Scientist: The starting design is a nanobody against a WYL domain-containing protein from Paenibacillus.

Target: MVANMGRYAGRTVEIVYIDRHDRITQRTVVVLGVGDGEVQAFCLRKREPRRFKLDRILAVSVPGGRRTG

Nanobody, numbered sequentially rather than by an antibody scheme: QVQLQESGGGLVQAGGSLRLSCAASGNIFSIILMGWYRQAPGKEREFVAGIDGSSPFYADSVKGRFTISRDNAKNTVYLQMNSLKPEDTAVYYCAAFDDSDRLMYWGQGTQVTVSS

In silico complex, binder last:
């Protein structure tokens, strides 16, 4: 369970999410806002808005952990 | 690298309408998402509406009343705000997401005040 998702508003993150069928997915999204136990986001691969339940987000990371010039 | 300029804010009576504009300039070729946020006094900035190409999406609080649209030739997005309520009073910020650097760019904001 990931706390304080509001700090990522306006930022790109990768989320690891478990859907209602217990399938684990990894998605790169722009976090738009957080409210009522959900994250409102924009999925970069699908180019569409998504809502993610906070209690189903397993991990969040900020892309760019690799070295760059 | 991306500059956003909002316009169209002002004072309007409840039930009225207002149209906001946001023109994007600079290195705009990787902008894939534009939208609007708002911040009322004493509250956190909140998402209002966004558009990817011509596909709009909205926060629940404005759905059915606000319409976002985009003029790609002018690199401008619009927010048509109808049936305005005093609760819509806020500074409205244009935002644009650049996929090349993965950064969100923000405008300076425009004040919208809805009187009862």

How does it sit?

Colleague: Every structure and outcome here is computed, not measured. The binder's Leu33, Asp52 and Phe57 surround the target's Phe42, while its Phe97 and Arg102 meet the target's Leu44. From the framework, Phe47 rests on the target's Leu32 and Gln40, Tyr37 hydrogen-bonds to that leucine's backbone, and Asp60 pairs with the target's Arg51.

Scientist: This design is our template, and all mutations are in the binder. What about D52G, F57M and F97R? Asp52 touches the target's Phe42, Phe57 its Leu32, Phe42 and Pro49, and Phe97 its Val30 and Leu44.

Colleague: They are predicted to diminish binding sharply, leaving no reliable pose. Removing two rings and putting charge against nonpolar residues probably undermines the hydrophobic core.

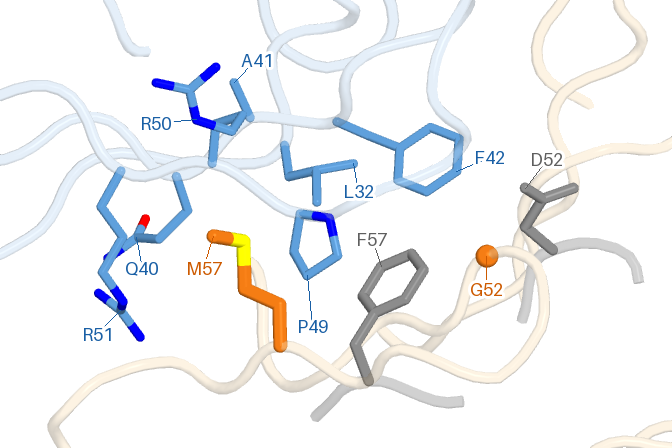
F57M and D52G near the target's Leu32, Phe42 and Pro49, with old side chains gray, new ones orange and target residues blue. In every panel, a dashed line is a polar contact in that particular model; the discussion ignores those that don't recur across predictions.

Scientist: And D52L, F57I and R102T? The first two old residues share the target's Phe42, and Arg102 lies against its Leu44.

Colleague: The predicted effect is strongly negative, again without a dependable pose. Isoleucine may cover less than Phe57's flat ring, though any of the three could be responsible.

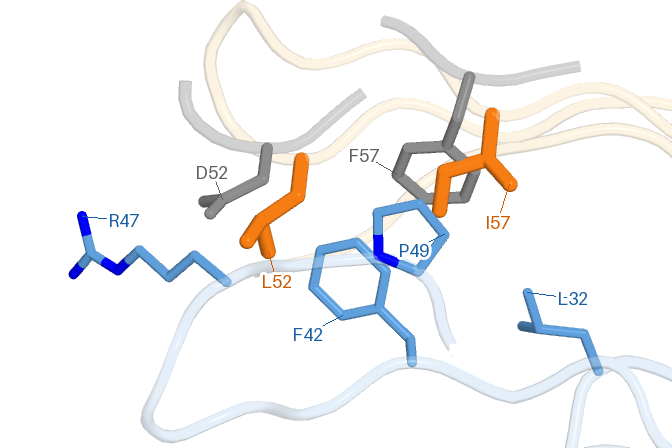
F57I and D52L beside the target's Leu32, Phe42 and Pro49.

Scientist: Next come S55R in CDR2 and D101I in CDR3, where neither old residue holds a steady contact.

Colleague: The pair is predicted to boost binding and enters the template. Arg55 hydrogen-bonds to the backbone of the target's Arg47 and lies along Glu48 and Pro49, while Ile101 finds no partner. Arginine's reach toward an acidic neighbor is a plausible reason, but it isn't tested alone.

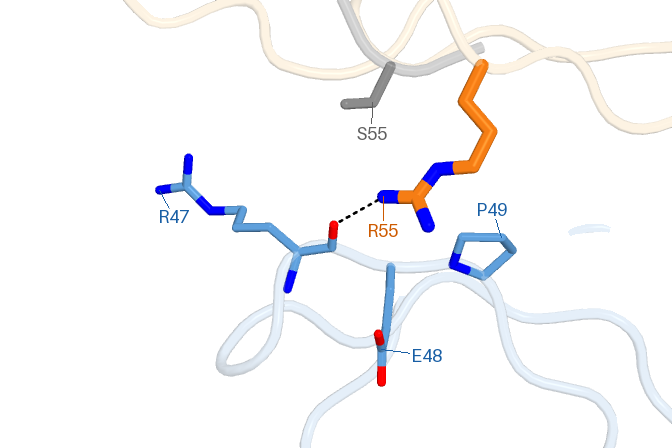
S55R with the target's Arg47, Glu48 and Pro49.

Scientist: How do R102Q and L103R fare? Arg102 leans on the target's Leu44, and Leu103 has no lasting contact.

Colleague: This variant is predicted to bind worse. Gln102 hydrogen-bonds to the target's Thr12 instead, and Arg103 stays free. The binder also loses Asp99's salt bridge to the target's Arg47 and the hold of Phe47 and Tyr58 on its Gln40, likely outweighing the new bond.

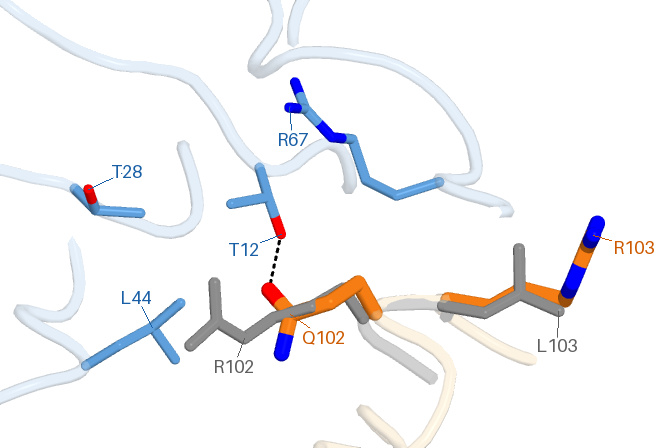
R102Q and L103R near the target's Thr12 and Leu44.

Scientist: Suppose L103R comes with M104Q, replacing a free leucine and a methionine resting on the target's Gly10.

Colleague: That is predicted to destabilize the complex severely. No trustworthy pose emerges, so contacts can't explain it.

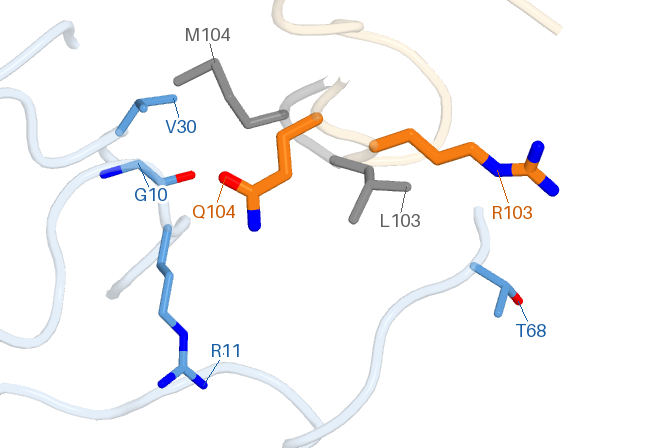
M104Q and L103R laid onto the earlier pose, near the target's Gly10 and Arg11.

Scientist: What about I101K and R102A? Of the old pair, only Arg102 engages the target, at Leu44.

Colleague: The design is predicted to bind far worse. Lys101 has no partner, Ala102 merely grazes the target's Thr12, and the binder's Phe47 leaves the target's Gln40. Alanine is probably too short to cover the leucine as arginine's long stem does.

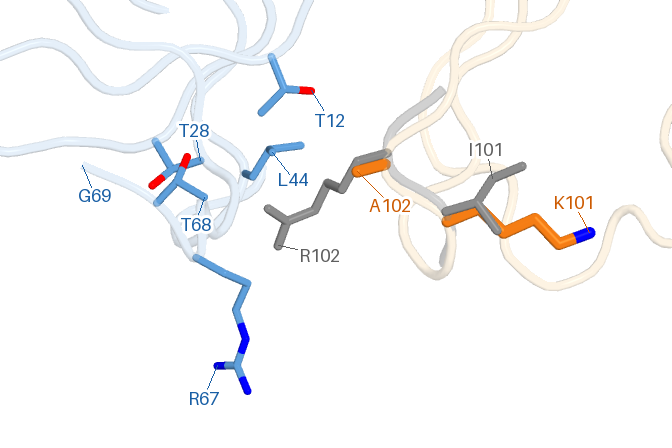
R102A and I101K near the target's Thr12 and Leu44.

Scientist: This round adds L33M to R102Q and L103R. Leu33 touches the target's Phe42, Arg102 its Leu44, and Leu103 nothing steadily.

Colleague: The predicted effect is negative. The pose shifts, with Met33 on the target's Leu32, Gln102 packing and hydrogen-bonding at its Leu44, and Arg103 unpaired. Despite gains elsewhere, the binder's Ile32 and Asp52 leave the target's Arg47 and Phe42 respectively, which may be the cost.

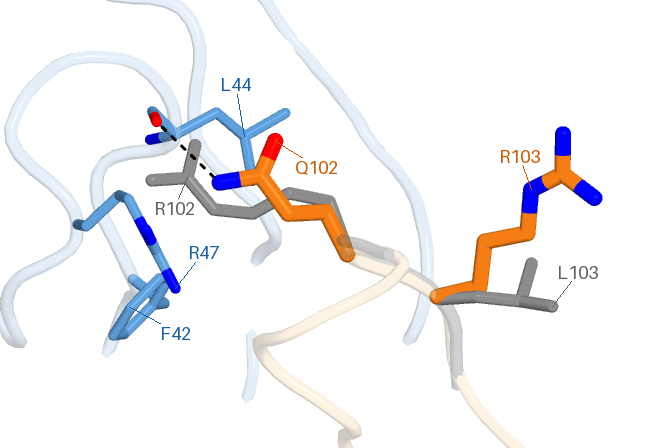
R102Q and L103R by the target's Phe42, Leu44 and Arg47, with the old binder laid onto the new pose.

Scientist: And L33Y with I101D, changing that leucine on the target's Phe42 and an unengaged isoleucine?

Colleague: Predicted binding is essentially unchanged, so the template stays. The pose shifts again, placing Tyr33 on the target's Leu32, with Asp101 free. New contacts with the target's Ala9, Gly33 and Gln40 seem to offset those lost at Phe42 and Arg47.

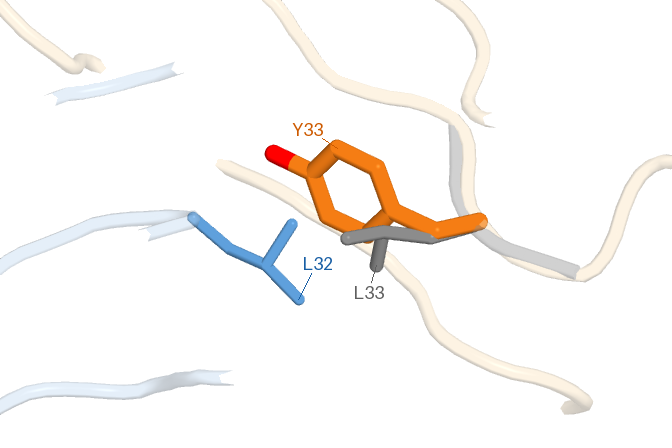
L33Y by the target's Leu32, with the old binder laid onto the new pose.

Scientist: Now F97L and S100N. Phe97 covers the target's Val30 and Leu44, while Ser100 has no steady partner.

Colleague: They are predicted to diminish binding greatly. Leu97 keeps both contacts and adds the target's Phe42, and Asn100 stays free. The binder's Tyr37 moves its hydrogen bond from the target's Leu32 to Val31, but the contacts hardly explain so large a drop.

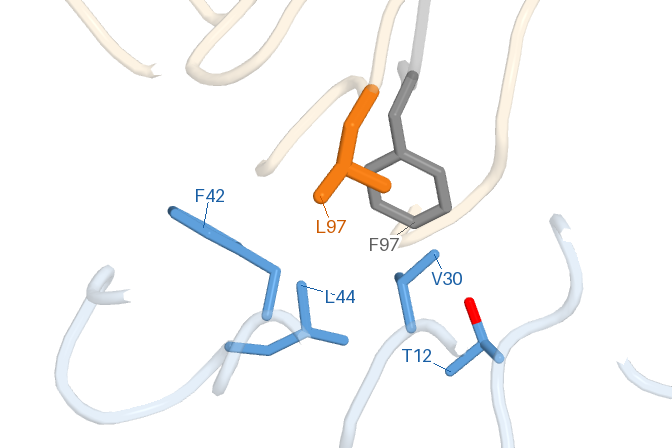
F97L among the target's Val30, Phe42 and Leu44.

Scientist: What of Y58E and D99Q? Tyr58's backbone bonds to the target's Gln40, and Asp99 forms a salt bridge with its Arg47.

Colleague: These are predicted to destabilize the complex. Glu58 only brushes the target's Arg51, and neutral Gln99 loses its partner. The binder's Asp52 takes over the bridge, apparently not enough when Arg102 also leaves the target's Leu44.

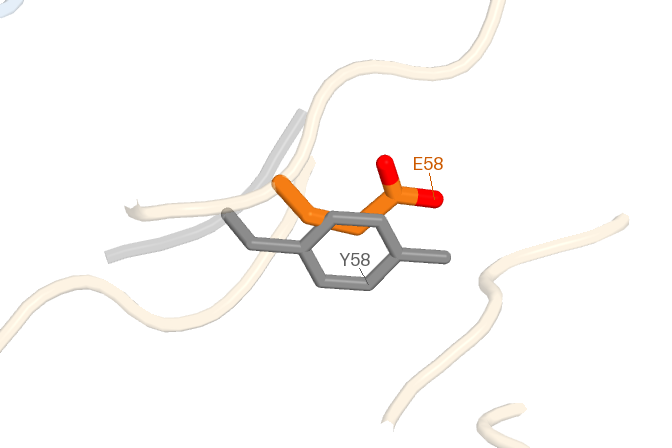
Y58E, with no target residue close enough to be drawn.

Scientist: Take S30G, D52S and R102Q. Ser30 is free, Asp52 meets the target's Phe42, and Arg102 its Leu44.

Colleague: The trio is predicted to bind worse. Gly30 stays free, Ser52 keeps its contact, and Gln102 turns to the target's Thr12. The binder's Arg55 trades its backbone bond for a salt bridge to the target's Glu48. Losing arginine's stem at 102 may again matter.

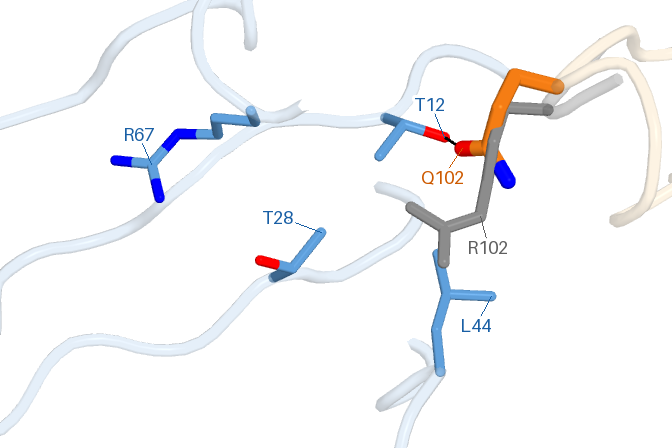
R102Q near the target's Thr12 and Leu44.

Scientist: And S30G and R102Q with F97L? Ser30 has no partner, Phe97 and Arg102 share the target's Leu44, and Phe97 also meets Val30.

Colleague: The predicted effect is heavily negative, and no pose is credible. Shrinking both side chains around that leucine may leave it poorly covered.

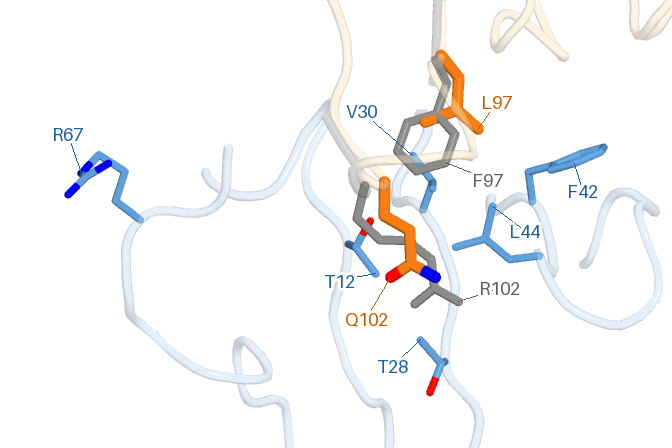
F97L and R102Q near the target's Val30, Phe42 and Leu44.

Scientist: Consider P56T, I101D and R102Y. Only Arg102 has a steady contact beforehand, with the target's Leu44.

Colleague: The variant is predicted to bind much worse. Thr56 and Asp101 stay free, and Tyr102 scarcely reaches the target's Thr12. A rigid ring may not follow arginine's path, though losing proline could also loosen CDR2.

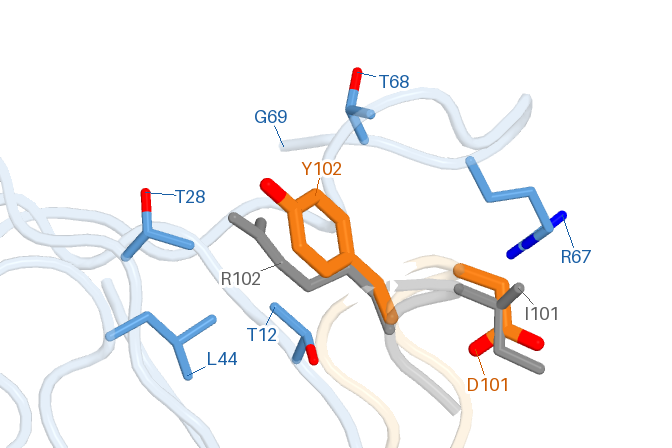
R102Y and I101D near the target's Thr12 and Leu44.

Scientist: What about D52S, Y58G and L103R? Asp52 touches the target's Phe42, Tyr58's backbone bonds to its Gln40, and Leu103 is unengaged.

Colleague: They are predicted to stabilize the complex, and all three join the template. Ser52 stays on the target's Phe42, Gly58 skims its Gln40 and Arg51, and Arg103 is free. The binder's Arg55 loses its backbone bond, so contacts don't account for the gain. Perhaps neutral serine sits more easily against the ring than a carboxylate.

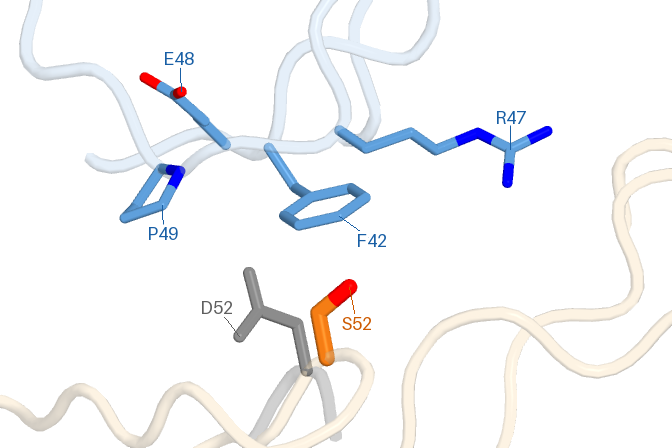
D52S near the target's Phe42, Arg47 and Pro49.

Scientist: Next are L33R and F97M. Leu33 sits on the target's Phe42, and Phe97 on its Val30 and Leu44.

Colleague: The pair is predicted to destabilize the complex badly, with no convincing pose. Burying arginine's charge in that nonpolar patch is a likely penalty, though methionine may contribute.

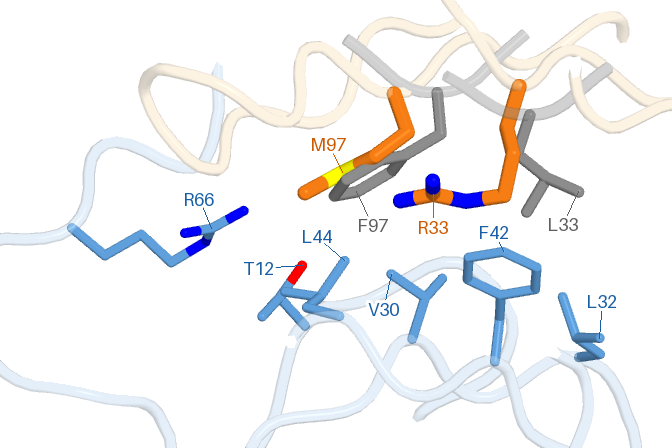
F97M and L33R near the target's Val30, Phe42 and Leu44.

Scientist: And F97L with M104Q? Phe97 lies on the target's Val30 and Leu44, and Met104 on its Gly10.

Colleague: Together they are predicted to boost binding, and both are carried forward. Leu97 spans the target's Val30, Phe42 and Leu44, and Gln104 bonds to its Gly10 backbone. The binder's Tyr37 moves from the target's Leu32 to Gly10, and its Arg45 bonds to the target's Ala9 backbone. Each mutation appeared in a losing variant earlier, so the benefit probably depends on context.

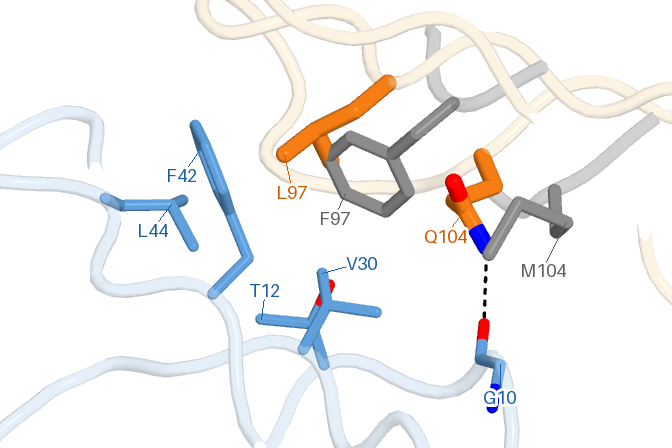
F97L and M104Q with the target's Gly10, Val30, Phe42 and Leu44.

Scientist: How about I32D and L97Y? Ile32 touches the target's Phe42 and Arg47, and Leu97 its Val30, Phe42 and Leu44.

Colleague: They are predicted to diminish binding steeply. Asp32 forms a salt bridge with the target's Arg47 and Tyr97 bonds to its Thr12, but both leave Phe42. The binder's Arg102 also loses the target's Thr12 and Leu44. Polar gains apparently can't repay the lost packing.

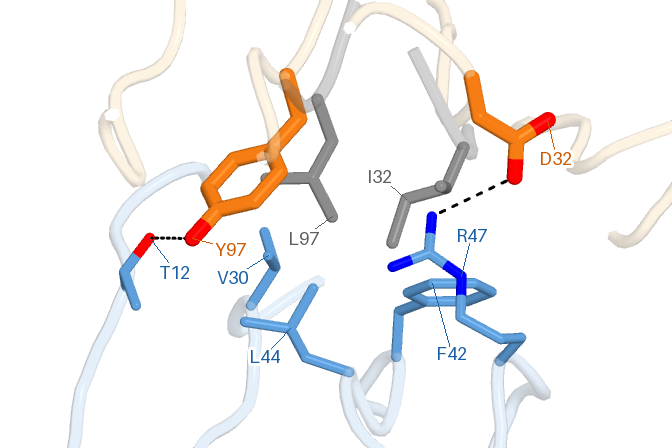
L97Y and I32D with the target's Thr12, Phe42 and Arg47.

Scientist: Then I32F and L33I? Both old residues meet the target's Phe42, and Ile32 also its Arg47.

Colleague: This design is predicted to bind far worse and has no reliable pose. Both replacements are hydrophobic, suggesting shape matters too.

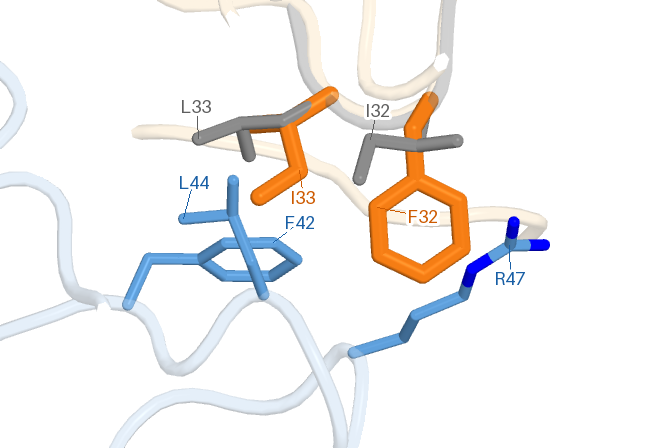
I32F and L33I laid onto the earlier pose, by the target's Phe42, Leu44 and Arg47.

Scientist: And S52F with R102F? Ser52 touches the target's Phe42, while Arg102 rests on its Leu44 and bonds through the backbone to its Thr12.

Colleague: The predicted effect is strongly negative, without a dependable pose. The rings may crowd sites suited to a small residue and a flexible one.

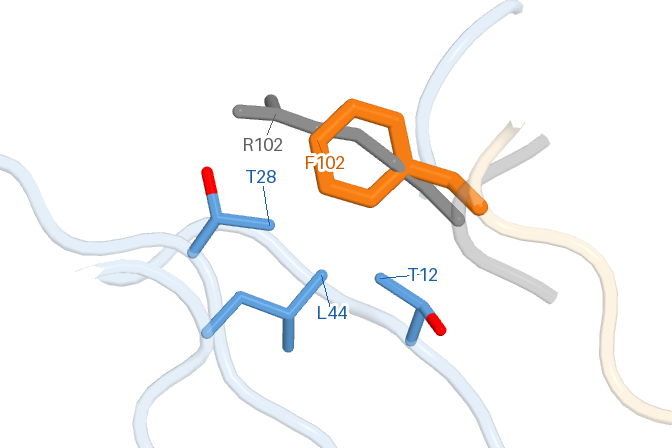
R102F laid onto the earlier pose, near the target's Thr12 and Leu44.

Scientist: Which design comes out best?

Colleague: The template carrying D52S, S55R, Y58G, F97L, D101I, L103R and M104Q. It is predicted to bind far better than the start, with a confidently modelled interface.

Final sequence: QVQLQESGGGLVQAGGSLRLSCAASGNIFSIILMGWYRQAPGKEREFVAGISGSRPFGADSVKGRFTISRDNAKNTVYLQMNSLKPEDTAVYYCAALDDSIRRQYWGQGTQVTVSS

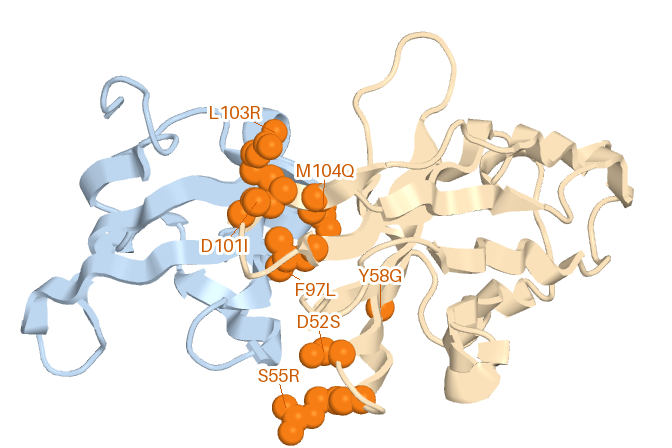
The final complex, target pale blue and binder pale orange, with side chains that differ from the start as orange spheres.

Scientist: So what does this target want?

Colleague: The predictions favor close nonpolar cover of its Val30, Leu32, Phe42 and Leu44, supplied by the binder's Ile32, Leu33, Phe47, Phe57 and Leu97, with small Ser52 alongside. They favor flexible Arg102 over the target's Leu44, since every variant replacing it fares worse, although always with other mutations present.

Around that core, they favor complementary charges, with the binder's Arg55, Asp60 and Asp99 facing the target's Glu48, Arg51 and Arg47 respectively. The binder's Arg45 and Gln104 add hydrogen bonds to the target's backbone at Ala9 and Gly10. The changes to avoid appear to be charge in the nonpolar patch, bulk at binder position 52, and trading core packing for a new polar bond.